User: The target is a DUF3168 domain-containing protein from Gammaproteobacteria: MSYEAQLHALLAPLLQGRLYPDVPPEPVIYPCAVYQQMGGQSVWFNEGSTPEQKHARVQLTVWADSRAQANTLIREIEDQVCAGLPTAESFGAAIAVHEPLLHKYGARLDFGLWYVDP

The starting minibinder is: SNLKELAEEAEVLLEEAIALAKEQIAKTSSYPKARMYRAKLKYAREKLAFVRDSLKNGVYPEEELQMIKDYAEIAIEFLQQ

Co-folded model of the target and the binder:
Amino acid sequence: MSYEAQLHALLAPLLQGRLYPDVPPEPVIYPCAVYQQMGGQSVWFNEGSTPEQKHARVQLTVWADSRAQANTLIREIEDQVCAGLPTAESFGAAIAVHEPLLHKYGARLDFGLWYVDP
Amino acid sequence: SNLKELAEEAEVLLEEAIALAKEQIAKTSSYPKARMYRAKLKYAREKLAFVRDSLKNGVYPEEELQMIKDYAEIAIEFLQQ
Repeated sequence: MSYEAQLHALLAPLLQGRLYPDVPPEPVIYPCAVYQQMGGQSVWFNEGSTPEQKHARVQLTVWADSRAQANTLIREIEDQVCAGLPTAESFGAAIAVHEPLLHKYGARLDFGLWYVDP
Repeated sequence: SNLKELAEEAEVLLEEAIALAKEQIAKTSSYPKARMYRAKLKYAREKLAFVRDSLKNGVYPEEELQMIKDYAEIAIEFLQQ
């Protein structure tokens, strides 16, 4: 199962399905989250009996109507991802982000996600 | 071989994953890492409660128990890091 499918399964209840690659569709309904793969790698096990595993470094950003809502959501997302995906890691603390034209509050966190392509 | 055995295996593996998560929490001085390990610990405890209810009631949902066993095996490998 891809990391995208895994994220959607875990986070859809929290975000009412408003999780999107790169950019949300217009009109944007808040709160929502977007994600983008920033890097990754493939790993083969030395014994050669396990399917190729891939690692994705994924940046996730929540956009919300208030700073408090954005912060609450990104922390809940962190807990859900790290709990439900046994090899998932979160990197650092969530950071506040600003998009000059949005007038919305962003919170961003990077994850390391392991997956096997279908 | 049977669904009760699957549940018993999942129970043992979850207990091990829980112990490993506690060790990682005790060793780390990083709040983000501790938060990550606590999230995994909470999840493993919830799944352990599910497995123990299965064993108590004699009702063994195979797909759920297999997913829990697989989760626990992977979590142990990660937490032994």

Plausible as they may seem, all structures and binding effects here are computed, not measured.

The first round makes the binder replacements P32T/F78K. P32 rests on the target's G92, and F78 on its T87 and E89. What happens?

Model: The pair is predicted to impair binding severely, leaving no reliable pose. Lysine may be a poor substitute for a broad ring covering a surface, though threonine could share the blame.

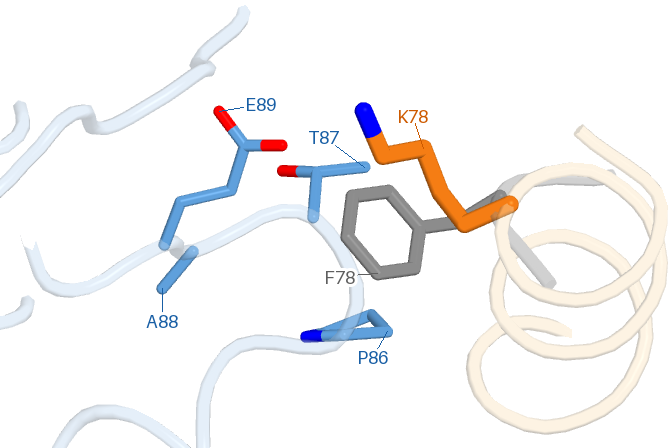
F78K near target T87 and E89, with old side chains gray, new ones orange and target residues blue. In every panel, a dashed line is a polar contact in that particular model; only those that persist from model to model count as bonds in the text.

User: What about Q24K/K33R? Neither original residue holds a steady target contact.

Model: This is predicted to be neutral, so the starting design remains the current lead. K24 makes no lasting contact, while R33 forms a salt bridge with target E89, without a net gain.

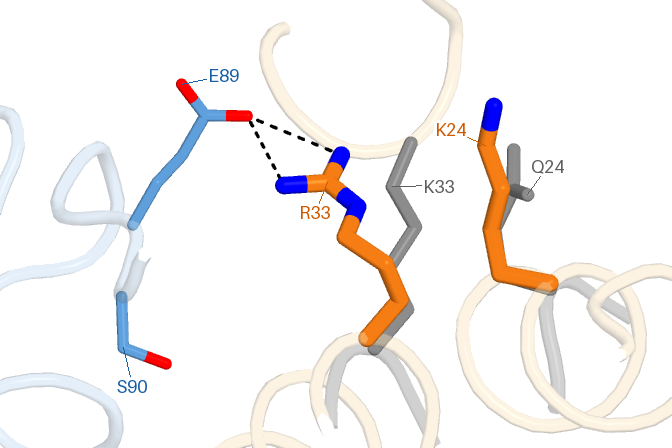
K33R and Q24K, with target E89 and S90.

User: In helix 3, Y71 hydrogen-bonds to the backbone of target A83 and lies against G84 and P86, while I74 also touches that proline. How does Y71N/I74V fare?

Model: It is expected to reduce affinity sharply, and the binder's placement becomes uncertain. Both side chains shrink, probably uncovering the target's proline.

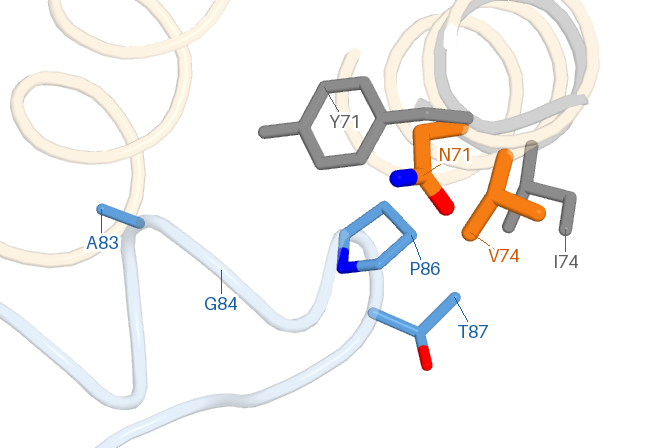
Y71N/I74V laid onto the earlier pose, near target A83, G84 and P86.

User: Y71I/A75G changes the same tyrosine, plus an alanine that grazes target P86. What follows?

Model: The result is far inferior by the score, with no dependable complex. Isoleucine cannot supply tyrosine's hydrogen bond, and glycine may also loosen the helix.

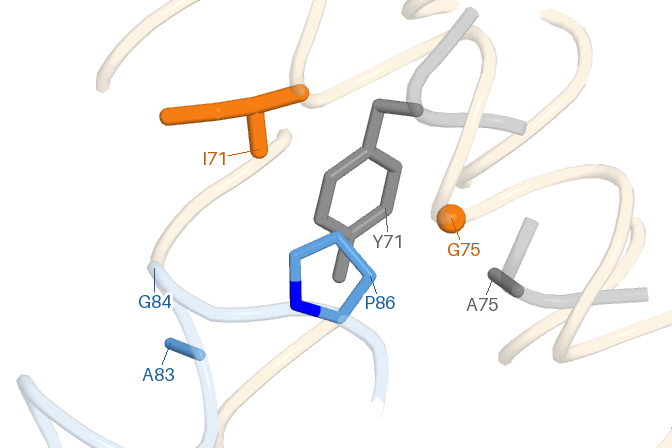
Y71I/A75G beside target A83, G84 and P86.

User: Consider M36Y/A39L/A75S/F78L. On the target, M36 touches C82 and E89, A39 meets D79, C82 and A83, A75 brushes P86, and F78 covers T87 and E89.

Model: Together they are computed to be highly unfavorable, and no clear pose emerges. Larger residues at 36 and 39 could crowd target C82, but the four effects cannot be separated.

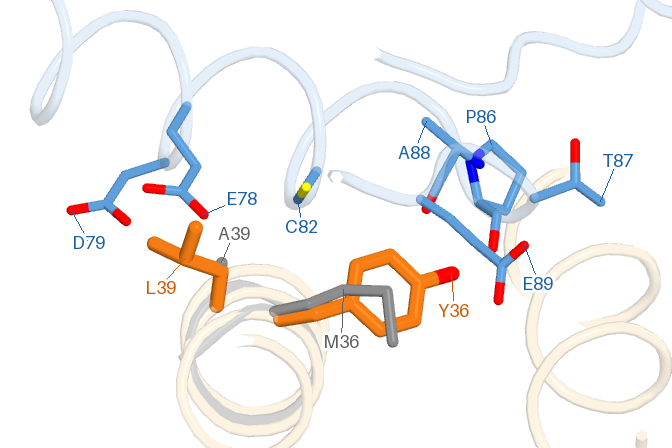
M36Y and A39L overlaid on the earlier pose, near target D79, C82 and E89.

User: R35 lies against target R75 and E78 and forms salt bridges with E78 and D79. What if it changes along with the A83-bonding tyrosine, in R35W/Y71R?

Model: A large loss of affinity is expected, and the docking is unresolved. Tryptophan has no charge to offer the acidic pair, and arginine may fit the tyrosine's site poorly.

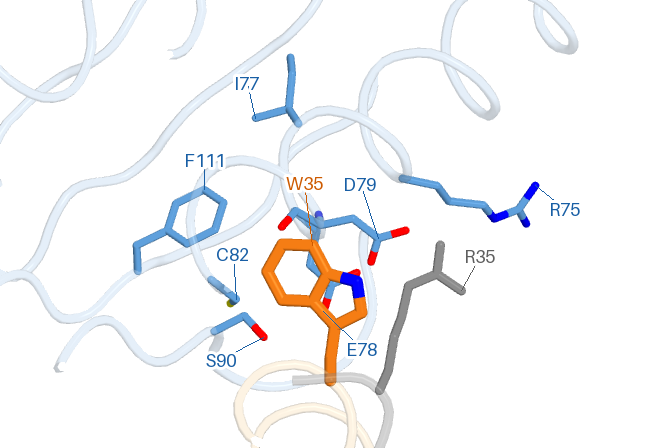
R35W laid onto the earlier pose, near target R75, E78 and D79.

User: And K40R/Y43Q? K40 hydrogen-bonds to the backbone of target C82, L85, P86 and A88, and Y43 leans on A83 and G84.

Model: This is predicted to be strongly deleterious, with no trustworthy pose. Lysine's compact ammonium group likely nests among backbone carbonyls in a way that arginine's broad, flat tip cannot. Glutamine also removes an aromatic surface.

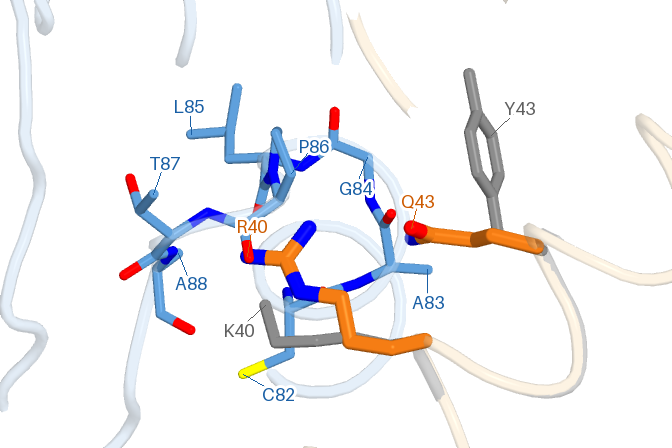
K40R/Y43Q overlaid on the earlier pose, along target C82 to A88.

User: What does K33R/S54A do? Neither K33 nor S54 steadily touches the target.

Model: It is predicted to improve binding and becomes the current lead. R33 again pairs with target E89, while A54 makes no steady contact. Since the bridge also appeared in a neutral round, it may not explain the gain alone. Alanine may help by stabilizing helix 2.

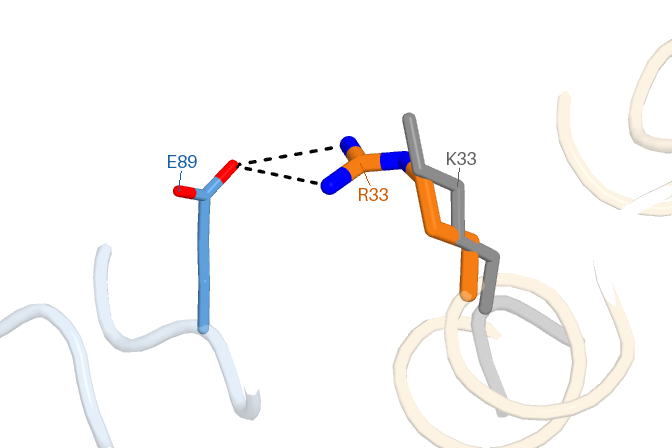
K33R beside target E89.

User: E46Q/E64L replaces two binder glutamates, both without steady target contacts. How does it compare?

Model: It is computed to be very unfavorable, and a reliable pose is lost. The contacts do not explain why, though removing two negative charges could disturb the binder's own structure.

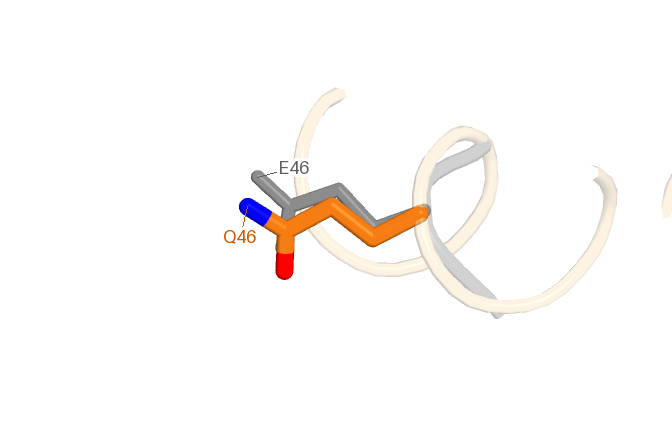
E46Q, with no target residue close enough to draw.

User: And A44L/E63Q, at two more positions lacking steady target contacts?

Model: This pair is expected to enhance affinity and joins the current lead. Neither new residue engages the target, and binder A39 even loses contact with target C82 and A83. The cause may be indirect, perhaps altered packing between the binder's helices.

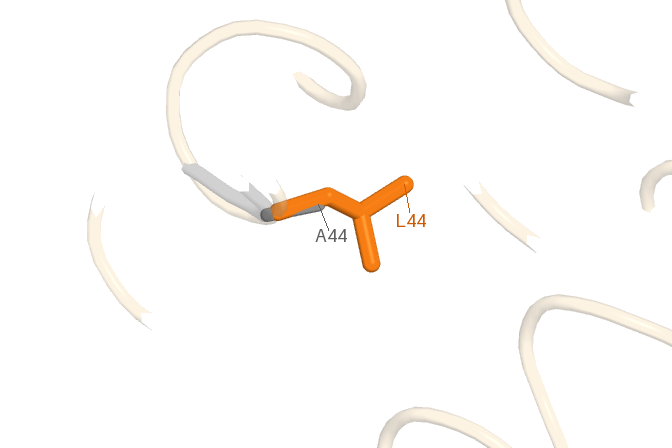
A44L, with no target residue near enough to show.

User: Next is K4E/E15K/K22E/P32S. The three helix 1 residues have no steady target contact, and P32 sits on target G92.

Model: The set is predicted to be beneficial, so all four are carried forward. S32 keeps the G92 contact, and the others still make none. Redistributed charge or a more adaptable start to helix 2 might help. Proline is evidently dispensable, which casts some suspicion on F78K in the first round.

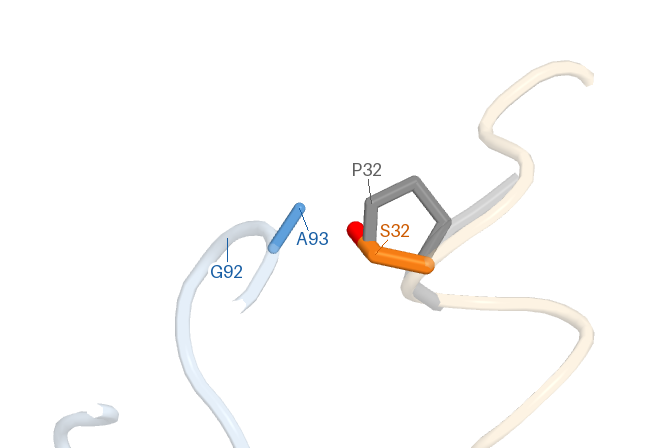
P32S beside target G92 and A93.

User: In the current lead, R35 touches target R75 and bridges to E78 and D79, while Y71 bonds to the A83 backbone and contacts A83 and P86. What about R35A/Y71F?

Model: The variant is far inferior by the score and has no convincing pose. Alanine gives up the salt bridges, and phenylalanine keeps the ring but lacks the hydrogen-bonding hydroxyl. Either loss could be responsible.

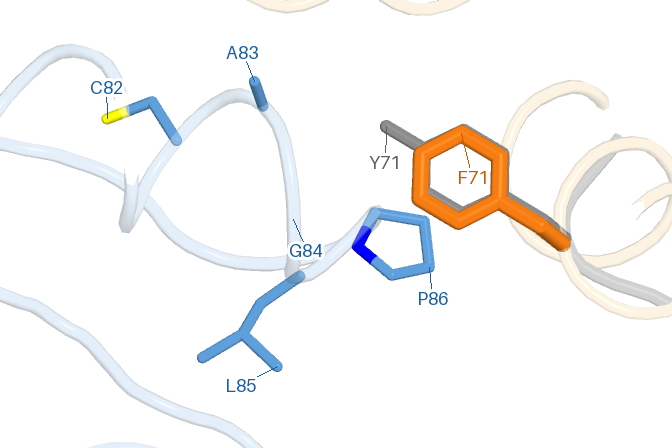
Y71F near target A83 and P86.

User: How does A39L/K47Q fare? A39 now sits against target D79 and C82, and K47 has no steady partner on the target.

Model: It is predicted to impair binding greatly, leaving the arrangement uncertain. Leucine probably needs more room than this close approach allows, although K47Q cannot be cleared.

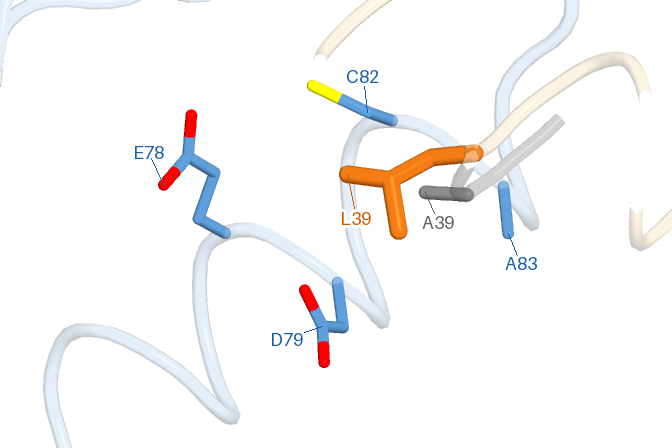
A39L near target D79, C82 and A83.

User: A39V/K40R changes that alanine and the lysine bonded to the target backbone at C82, L85, P86 and A88. What is the outcome?

Model: Affinity is expected to fall steeply, with no settled pose. Branched valine may crowd the interface, and arginine may again mismatch the carbonyls despite keeping the charge.

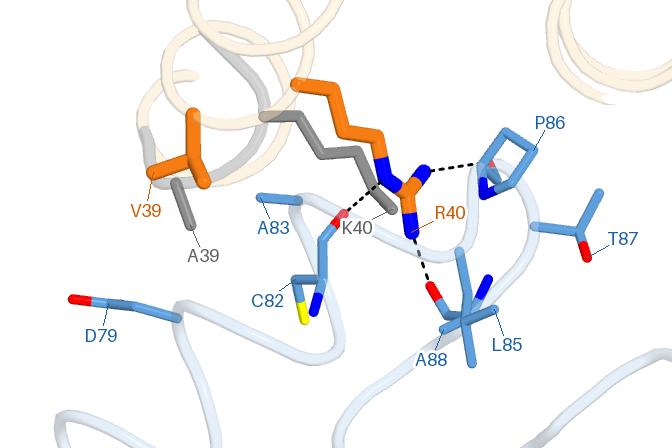
K40R and A39V, with target D79, C82, L85, P86 and A88.

User: Take R33L/K40Y/Y43D/F78L. R33 pairs with target E89, K40 holds the loop backbone, Y43 touches target A83, and F78 covers target T87 and E89.

Model: The combination is predicted to be severely deleterious, and no pose is credible. It removes two positive charges and adds a negative one facing an acidic site, which probably compounds the lost bonds and packing.

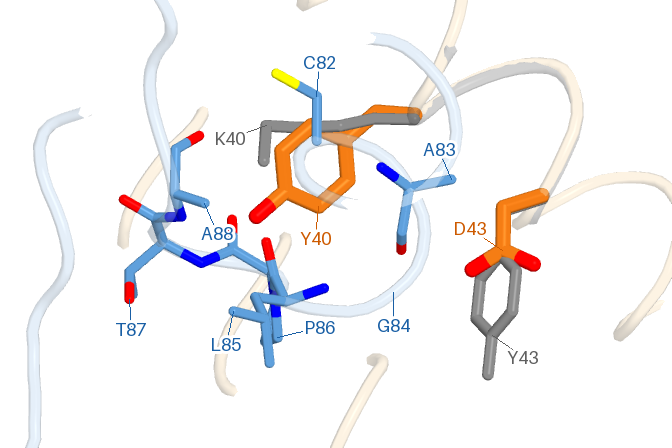
K40Y and Y43D laid onto the earlier pose, along target C82 to A88.

User: What of A39E/Y71L? The alanine meets target D79 and C82, and the tyrosine contacts target A83 and P86.

Model: This is computed to be strongly unfavorable, without a well-defined complex. Glutamate likely brings both bulk and repulsion next to target D79, while leucine cannot make the tyrosine's hydrogen bond.

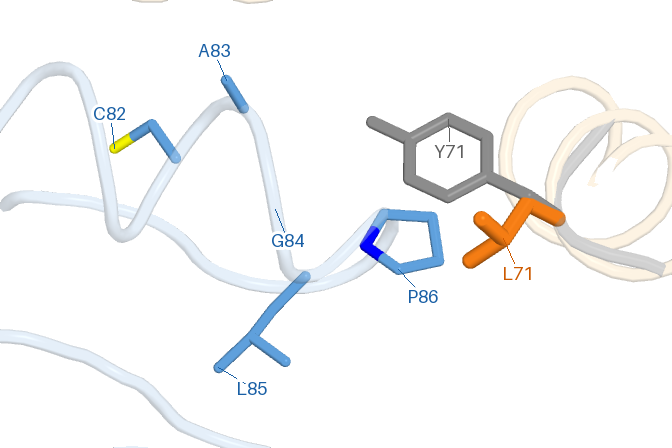
Y71L overlaid on the earlier pose, near target A83 and P86.

User: And R35E/Y71W, replacing the arginine paired with target E78 and D79 and the tyrosine bonded to target A83?

Model: Binding is predicted to be badly impaired, with no reliable placement. Glutamate would face two like charges, and tryptophan's hydrogen-bond donor sits differently from tyrosine's, so both may contribute.

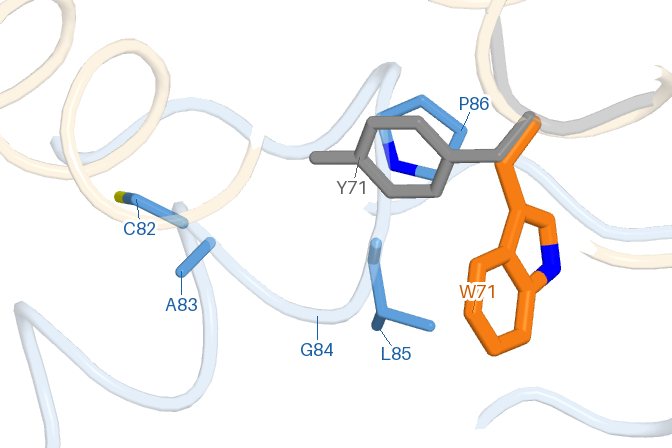
Y71W laid onto the earlier pose, near target A83 and P86.

User: Which design comes out best overall?

Model: The one carrying K4E/E15K/K22E/P32S/K33R/A44L/S54A/E63Q is far superior to the start by the score, and its interface is confidently predicted. Its sequence is: SNLEELAEEAEVLLKEAIALAEEQIAKTSSYSRARMYRAKLKYLREKLAFVRDALKNGVYPEQELQMIKDYAEIAIEFLQQ

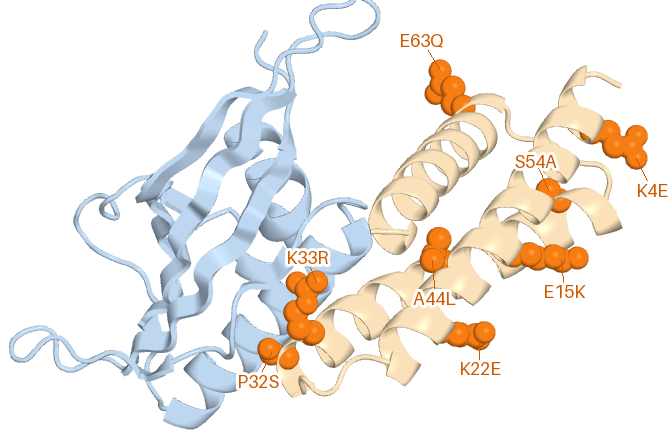
The final complex, with the target pale blue, the binder pale orange and side chains that differ from the start as orange spheres.

User: What does this target want from a binder?

Model: The predictions favor positive charge on helix 2: R35 for target E78 and D79, R33 for target E89, and lysine at 40 for the backbone of target C82, L85, P86 and A88. They favor a small alanine at 39, close to target D79 and C82, and tyrosine at 71, whose ring can cover target P86 while its hydroxyl reaches the A83 backbone.

Hydrophobic and aromatic side chains complete the modelled interface, with M36 on target C82 and E89, Y43 on A83, I74 on P86, and F78 on T87 and E89. Binder position 32 accepts serine or proline against target G92.

The predictions argue against bulk at 39, acids facing the target's acidic patch, and even similar-looking replacements for K40 or Y71. Every round changes several residues, so these preferences are inferences. The computed gains all leave the central residues in place and mostly alter positions outside the interface, though E46Q/E64L shows that such positions also call for care.